Residue choices in a 79-residue minibinder against a DUF1565 domain-containing protein

An exposed phenylalanine, set in a strand among smaller nonpolar residues and followed closely by an arginine, is the most distinctive feature of this site on the DUF1565 domain-containing protein from a Gemmatimonadales bacterium. All structures and effects on binding described here were computed, and none has been tested by experiment.

Target sequence: MPLSSLVNAVLARSNVIVFLRSGTYSGDLTFSGSNLTLFGEGPQGGTVTIDGNVTVNGSGNRIRGARILGDLSLIGSGAGITYSRVGGALAVSGSDAVLLNNVFCGAATISASGLLALGNAGLQPVPSPSGGC
Starting minibinder: MALEKYLKYLMRFFDKYDNGDNYFIMVLSAEDENKKIPFAVLPKKDAEEFLSALESGDREKYEKFLDKAEKTFEKYAKR

The two are predicted to dock like this:
């Protein structure tokens, strides 16, 4: 399912909950609003795939339960990702980012302040599992 | 329904009910070739209950909110 103009227009708003049923969604996502939740159905994003790059800007925006095949950029304030997988590169440059229980398979570049990172694989000291992305 | 026409319709709905406290739900299904995108507006209290159900994995509870989004779309699309 293409994710282009409709979803990105919604992710520019505030107080929106986007629920993804199992399946593959193609395209790039940009969170530019505030207090947004993107929730993927199923455990640890095993059944919800985003085939594209994801940029989380704005304030208090979070992703839960998604498998992102592309790059993930956390630029905004209080950006979060939990129970997710990232196949591409991870870049964290915002403030107060929260990374909980994820698998990061690509290179990670972290230049953030106030980062909370716990239970992740593919961030020091735990290496990424082979083929788990 | 053309995607651009539906987008305008959805944005007008969100604008109409955006009072600063309301939350909006949008449900996507990759397998839905009918291109229906369920949506709803929730008062903050109901949205907090929905988010709590999502976080706790209480599927029976959060599915009720998703079903509400399906029903809201069906009613609105028939206008």
């Amino acid at each position: 399912m293409p994710l282009s103009s409709l979803v990105n227009a919604v992710l520019a708003r505030s107080n929106v909950i986007v629920f993804l049923r199992s399946g593959t969604y193609s395209g790039d996502l940009t969170f530019s609003g505030s207090n947004l939740t993107l929730f993927g159905e199923g455990p640890q994003g095993g059944t919800v795939t985003i085939d594209g790059n994801v940029t989380v800007n704005g304030s208090g925006n979070r992703i839960r339960g998604a498998r992102i095949l592309g790059d993930l950029s956390l630029i905004g304030s209080g950006a979060g990702i939990t129970y997710s997988r990232v196949g591409g590169a991870l870049a964290v440059s915002g403030s107060d980012a929260v990374l909980l229980n994820n698998v990061f398979c690509g290179a990670a570049t972290i230049s953030a302040s106030g980062l909370l990172a716990l239970g992740n694989a593919g961030l020091q000291p735990v290496p990424s599992p082979s083929g788990g992305c | 329904m053309a995607l651009e026409k539906y987008l305008k319709y959805l944005m007008r709905f969100f604008d109409k009910y955006d009072n600063g406290d309301n939350y909006f739900i949008m449900v996507l299904s990759a397998e839905d070739e009918n291109k229906k995108i369920p949506f709803a507006v929730l008062p903050k209290k109901d949205a907090e209950e929905f988010l709590s159900a999502l976080e706790s994995g209480d599927r029976e509870k959060y599915e009720k909110f998703l079903d509400k989004a399906e029903k809201t779309f069906e009613k609105y699309a028939k206008r």

The phenylalanine is target Phe19 and the arginine Arg21. In the starting model, the binder's first strand ran beside the target strand containing both, sharing backbone hydrogen bonds with Asn15, Ile17, Phe19 and Arg21. Binder helix 1 covered target Leu6, Val10 and Arg13, while helices 2 and 3 supplied Leu54, Tyr62 and Leu66 around Phe19. This design was the first incumbent.

The first mutant carried p.Ser29Asp, in the loop after the binder's strand. It was predicted to be strongly deleterious, and the incumbent stayed. Ser29 had packed against target Arg21, but the model gave no trustworthy placement for Asp29. An acid should suit an arginine, so simple charge does not explain the result.

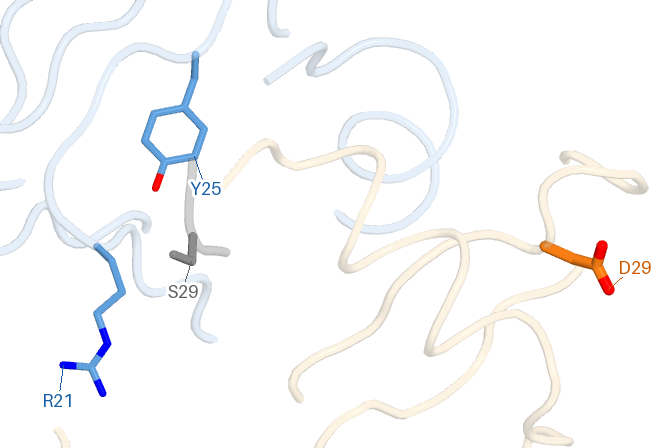
Binder p.Ser29Asp near target Arg21 and Tyr25, with the old side chain gray, the new one orange and target residues blue. Each close-up shows one of several predicted models, with close polar atoms joined by dashes; the discussion ignores those that don't recur across predictions.

Next came p.Tyr23Trp, on the binder's strand. The substitution was predicted to be neutral, and the incumbent was kept. Tyr23 packed on target Asn15 and Ile17 and hydrogen-bonded to Asn35; Trp23 kept the packing and rested against Asn35 without that bond. The larger aromatic surface may have offset the lost polar contact.

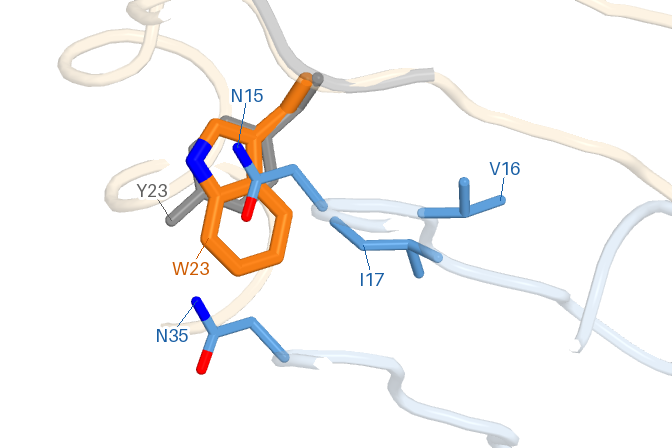
Binder p.Tyr23Trp beside target Asn15, Val16, Ile17 and Asn35.

The mutant p.Ile37Gly changed a binder loop residue that packed on target Met1. It was inferior by the score and was not carried forward. Gly37 made no lasting contact, and a new salt bridge from binder Glu55 to target Arg64 did not make up the difference. Loss of a nonpolar side chain beside Met1 is the likely reason.

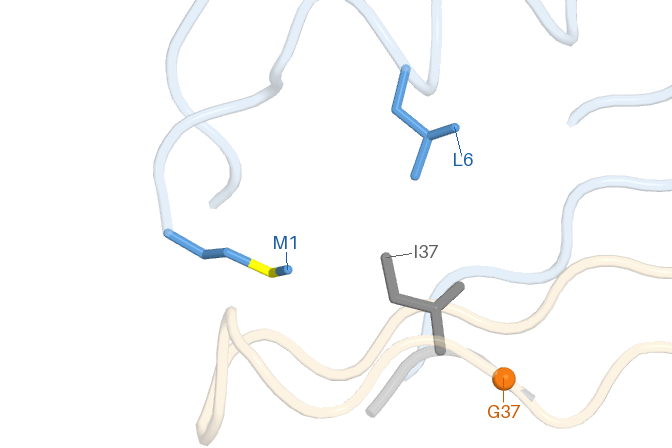
Binder p.Ile37Gly near target Met1 and Leu6.

With p.Leu28Val, a strand residue was shortened. The substitution was expected to reduce affinity greatly, so the incumbent remained. Leu28 had packed on target Met1, Leu20 and Tyr25 while its backbone bonded to Phe19, Arg21 and Tyr25. In the mutant the whole pose moved, leaving Val28 only lightly in contact with Arg13, and helix 1 lost its packing on Leu6 and Val10. The smaller side chain may have failed to anchor the strand.

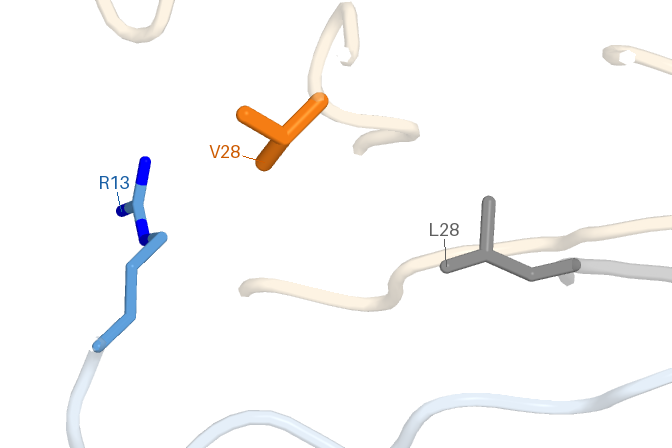
Binder p.Leu28Val near target Arg13, with the earlier binder laid onto the new pose.

The helix 2 substitution p.Glu55Ala was predicted to be neutral and left the incumbent in place. Glu55 had made only slight contact with target Arg64, whereas the backbone of Ala55 hydrogen-bonded to it. With so little contact at stake, removing the charge probably cost little.

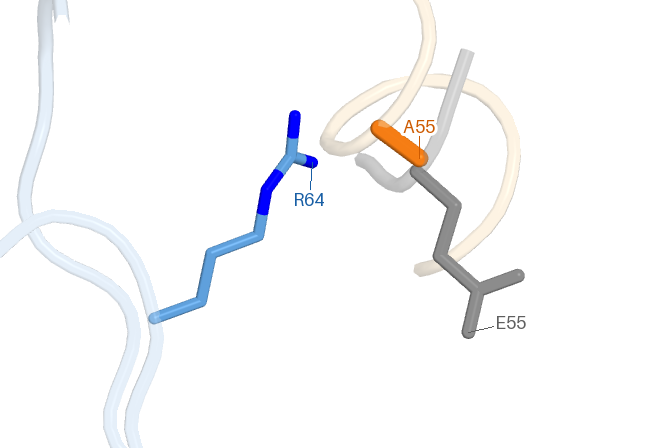
Binder p.Glu55Ala beside target Arg64.

Three substitutions were then combined: p.Leu3Ser in helix 1, and p.Ala47Leu and p.Leu54Lys in helix 2. Together they were far inferior by the score, and the incumbent held. Ser3 lost the packing on target Leu6, while Leu47 gained packing on Ile17. Lys54 still packed on Phe19 and Phe39 and added contacts with Glu41, including a hydrogen bond to its backbone. Elsewhere, Asp18 lost its salt bridge with Arg13. Putting polar Ser3 against a nonpolar patch may have hurt, but the combination cannot assign blame.

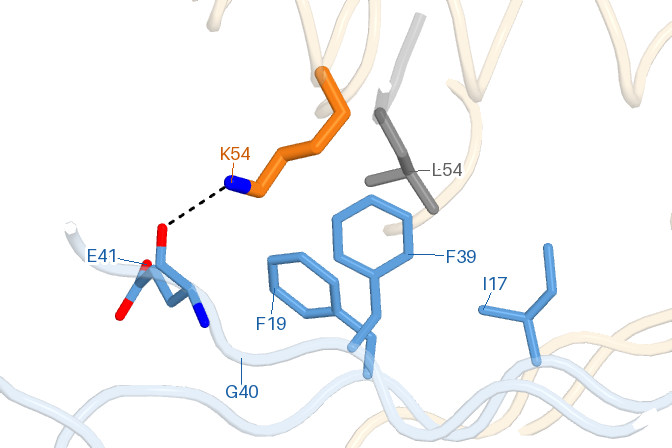
Binder p.Leu54Lys near target Ile17, Phe19, Phe39, Gly40 and Glu41.

Another triple mutant joined p.Ser29Asp and p.Ala30Lys in the loop with p.Leu51Met in helix 2. It was expected to enhance affinity and became the new incumbent. Asp29 now packed on target Arg21, a pairing of opposite charges. Lys30 gave up its backbone bond to Tyr25 and its packing on Gly23, but kept Tyr25 and reached Thr24. Met51 held Ile17 and Thr37, and binder Leu3, Glu4 and Leu7 gathered on Met1. Asp18 lost its salt bridge with Arg13. Since p.Ser29Asp had fared badly alone, the gain belongs to the set, not to any one member.

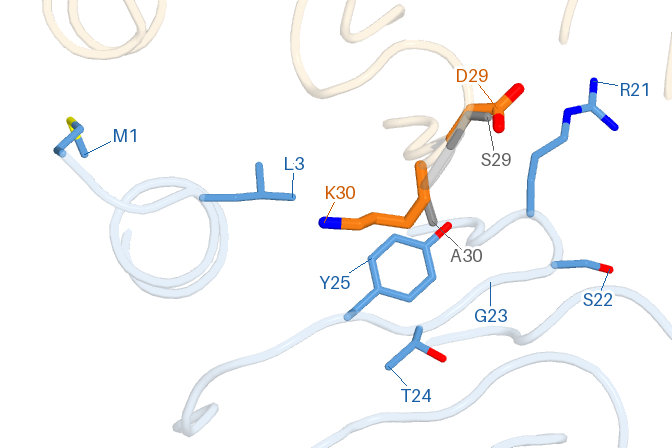
Binder p.Ser29Asp and p.Ala30Lys near target Met1, Leu3, Arg21, Ser22, Gly23, Thr24 and Tyr25.

On this background, p.Phe24Met on the strand was predicted to be severely deleterious and was dropped. Met24 preserved both the packing on target Val16 and the backbone bonds with Asn15 and Ile17. Contacts from Leu3 to Met1 and from Phe14 to Val10 disappeared, though others formed. Loss of the aromatic ring is a plausible cause, but the direct contacts do not show it.

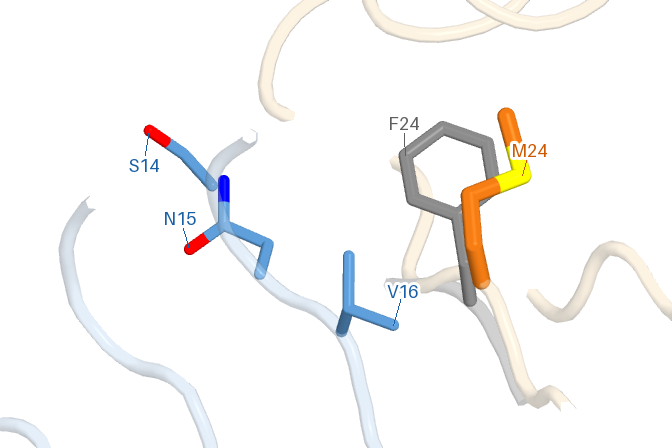
Binder p.Phe24Met near target Ser14, Asn15 and Val16.

The next mutant combined p.Leu7Ile and p.Met11Glu in helix 1 with p.Tyr23His on the strand. It was inferior by the score, and the incumbent stayed. Ile7 kept target Met1 and Leu6 but lost Ala9. Glu11 retained only a light touch on Arg13, giving up Ala9 and Val10, while His23 reproduced the contacts of Tyr23. A charge near nonpolar Ala9 and Val10 may have been unfavorable, though the effect was not isolated.

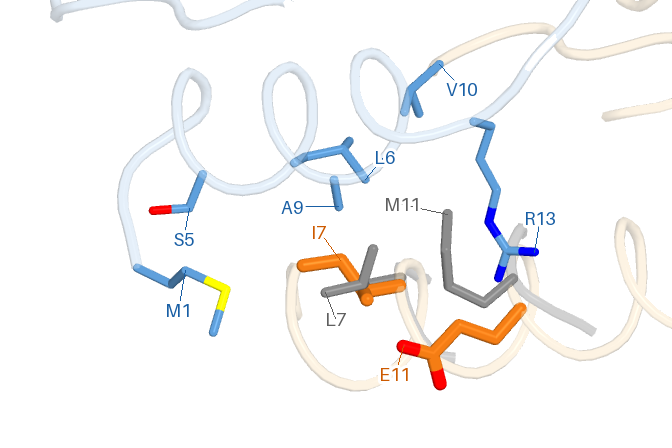
Binder p.Leu7Ile and p.Met11Glu near target Met1, Ser5, Leu6, Ala9, Val10 and Arg13.

Then p.Phe24Leu was joined by p.Glu55Asp in helix 2 and p.Arg59Glu in helix 3. A large loss of affinity was expected, and nothing was carried forward. Leu24 kept the listed contacts of Phe24. Asp55 formed salt bridges with target Arg62 and Arg64, and Glu59 removed a like charge near Arg21 without gaining a lasting contact. Better charge pairing evidently did not rescue the set; the missing aromatic ring at 24 is a suspect, not a proven cause.

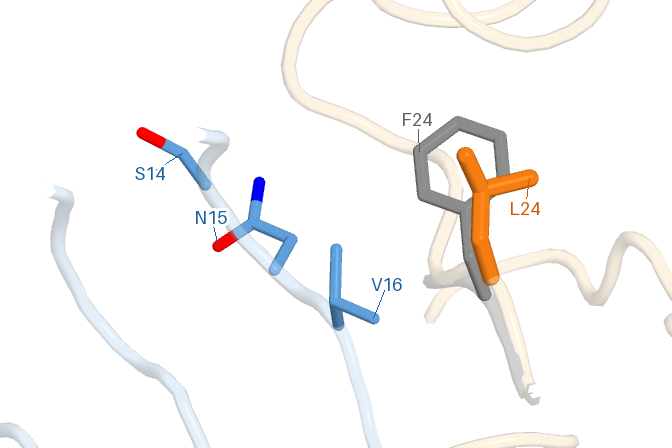
Binder p.Phe24Leu near target Ser14, Asn15 and Val16.

For p.Ile25Arg, also on the strand, the prediction was deleterious, and the incumbent was retained. Both Ile25 and Arg25 only grazed target Ile17. New packing of binder Val27 on Phe19, and of binder Phe39 on target Val10, did not compensate. A positive charge probably suits nonpolar Ile17 less well than isoleucine does.

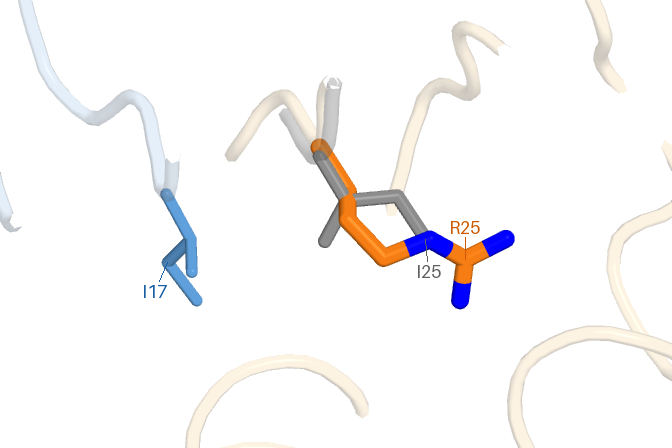
Binder p.Ile25Arg beside target Ile17.

In helix 3, p.Leu66Ile was predicted to be neutral, so the incumbent did not change. Both side chains packed on target Phe19. Binder Tyr62 gained a hydrogen bond to Glu41, while Leu28 lost its packing on Tyr25. The two residues are similarly sized and nonpolar, which fits the even result.

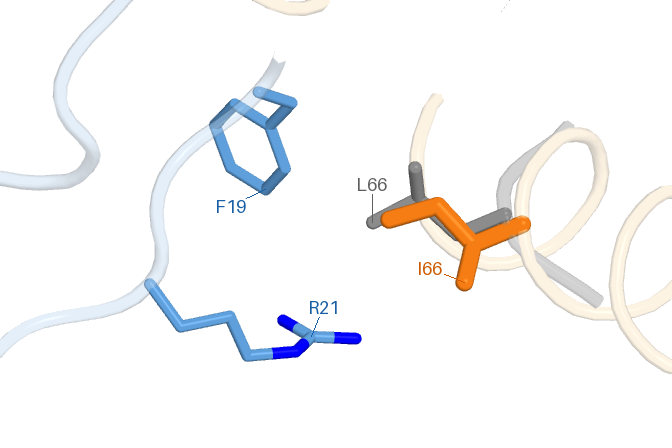
Binder p.Leu66Ile near target Phe19 and Arg21.

The following mutant carried p.Glu4Arg in helix 1, p.Tyr23Arg on the strand and p.Ala47Glu in helix 2. It was expected to reduce affinity and was set aside. Arg4 still packed on target Met1 but lost the hydrogen bond to its backbone. Arg23 packed on Asn15 and Ile17 and bonded to Thr37 and the backbone of Asn35; residue 47 made no lasting contact before or after. The richer contacts of Arg23 leave the decline unexplained.

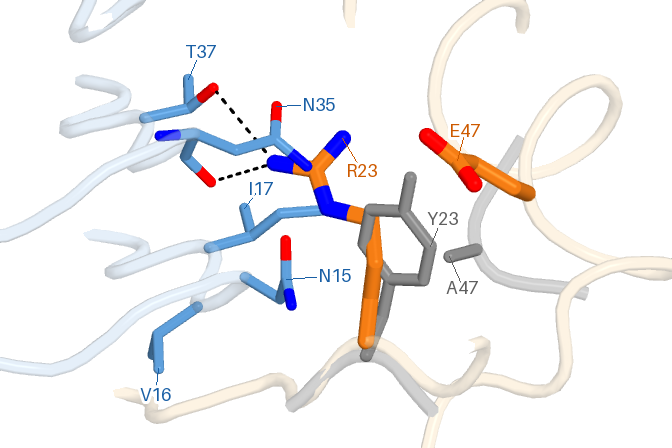
Binder p.Tyr23Arg and p.Ala47Glu near target Asn15, Val16, Ile17, Asn35 and Thr37.

At the center of the strand, p.Met26Leu was superior by the score and became the incumbent. Leu26 kept its packing on target Val10 and Val18 and its backbone bonds with Ile17 and Phe19, but released Leu6 and Val7. Binder Tyr23 regained Ile17, and Glu33 reached Leu3. A nonpolar side chain suits the valines, although the contacts do not show why leucine surpassed methionine.

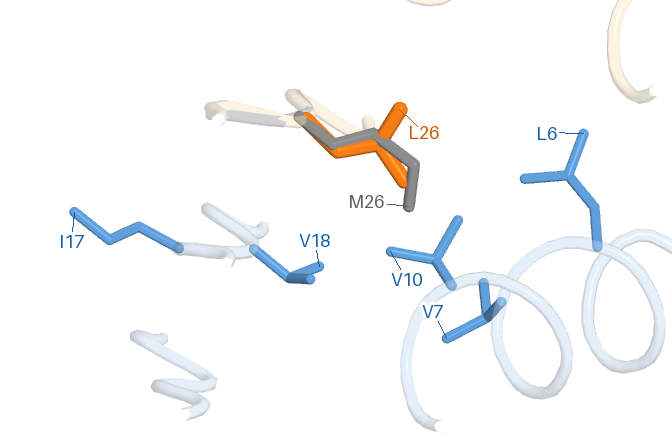
Binder p.Met26Leu near target Leu6, Val7, Val10, Ile17 and Val18.

A further triple mutant held p.Ile25Tyr on the strand, p.Ile37Ala in a loop and p.Tyr62Phe in helix 3. It was far inferior by the score, leaving the incumbent unchanged. Tyr25 packed on target Ile17, Ala37 lost light contacts with Leu3 and Leu6, and Phe62 stayed on Phe19. Binder Tyr23 lost Ile17, and Leu28 lost Tyr25. The smaller side chain at 37 may have contributed, but the three effects cannot be separated.

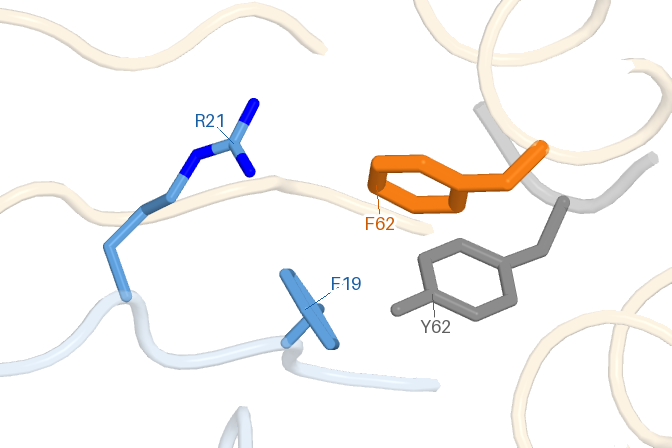
Binder p.Tyr62Phe near target Phe19 and Arg21.

The helix 2 substitution p.Phe50Trp was expected to reduce affinity greatly and was rejected. Trp50 still packed on target Ile17, as Phe50 had; the one listed loss was binder Glu33 on Leu3. The bulkier ring system may have been too large for its surroundings.

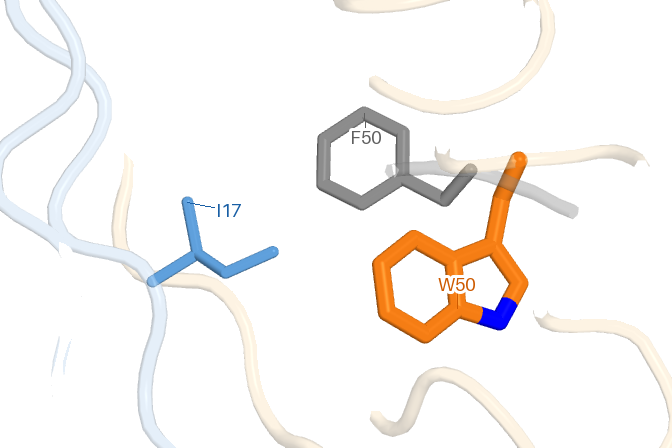
Binder p.Phe50Trp beside target Ile17.

In helix 1, p.Tyr6Leu was predicted to be neutral, and the incumbent stayed. Leu6 of the binder packed on Leu6 of the target, just as Tyr6 had. Binder Leu3 and Leu10 gained packing on target Leu3 and Leu6, respectively, while Glu33 lost Leu3. A nonpolar partner seems sufficient here without the aromatic ring.

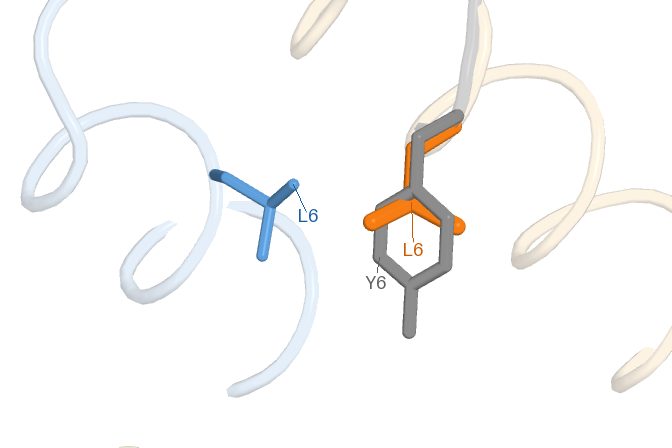
Binder p.Tyr6Leu beside target Leu6.

Finally, p.Phe50Asn returned to helix 2. This substitution was predicted to be strongly deleterious and was not kept. Asn50 had no lasting contact with the target, so the packing on Ile17 vanished. New contacts from binder Phe14, Ile25 and Met51 did not compensate. A small polar side chain is a poor replacement for an aromatic one beside isoleucine.

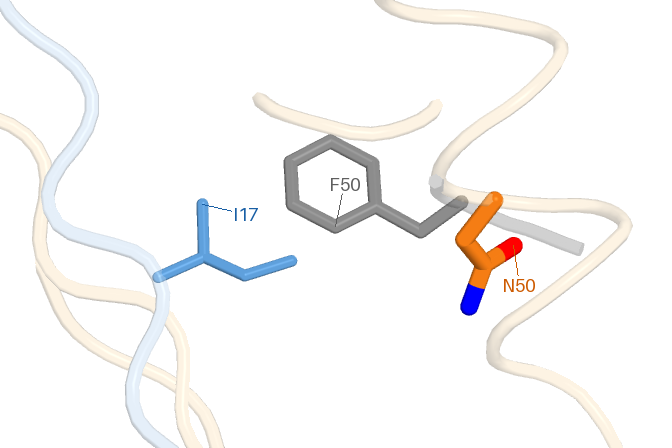
Binder p.Phe50Asn beside target Ile17.

The overall best was therefore the p.Met26Leu mutant, which also carried p.Ser29Asp, p.Ala30Lys and p.Leu51Met. It was predicted to be far superior to the starting design.

Final minibinder: MALEKYLKYLMRFFDKYDNGDNYFILVLDKEDENKKIPFAVLPKKDAEEFMSALESGDREKYEKFLDKAEKTFEKYAKR

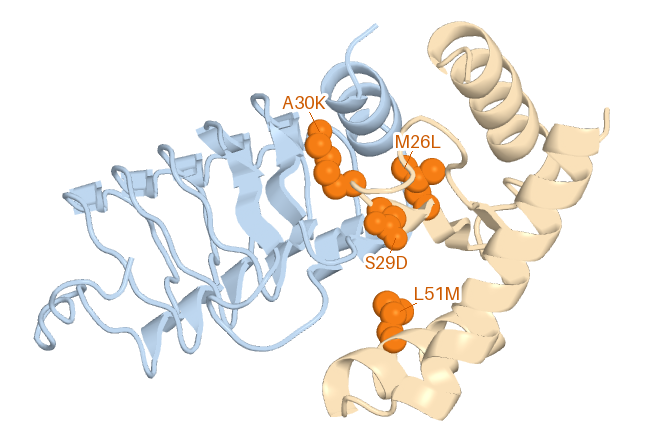
The whole final complex, with the target pale blue, the binder pale orange and the side chains changed from the start shown as orange spheres.

The predictions favor a binder strand paired with target residues 15 to 21 and a nonpolar cover over Ile17 and Phe19. Phe24 and Phe50 are best kept: Met24, Trp50 and Asn50 each did badly alone, and Leu24 did so in company. Leu28 is favored over valine, and leucine over methionine at 26. Position 37 favors isoleucine over glycine, with alanine doubtful because it was tried only in a group. Arginine is disfavored at 25. Positions 6 and 66 tolerate the nonpolar swaps tried, and tryptophan is acceptable at 23. Near target Arg21, Asp29 is favored only alongside Lys30 and Met51, since alone in the starting design it fared badly. At 55, alanine was neutral, so a charge facing Arg64 appears optional. The main things to avoid are trimming the nonpolar anchors, placing charge against Ile17, and assuming that preserved contacts guarantee preserved affinity.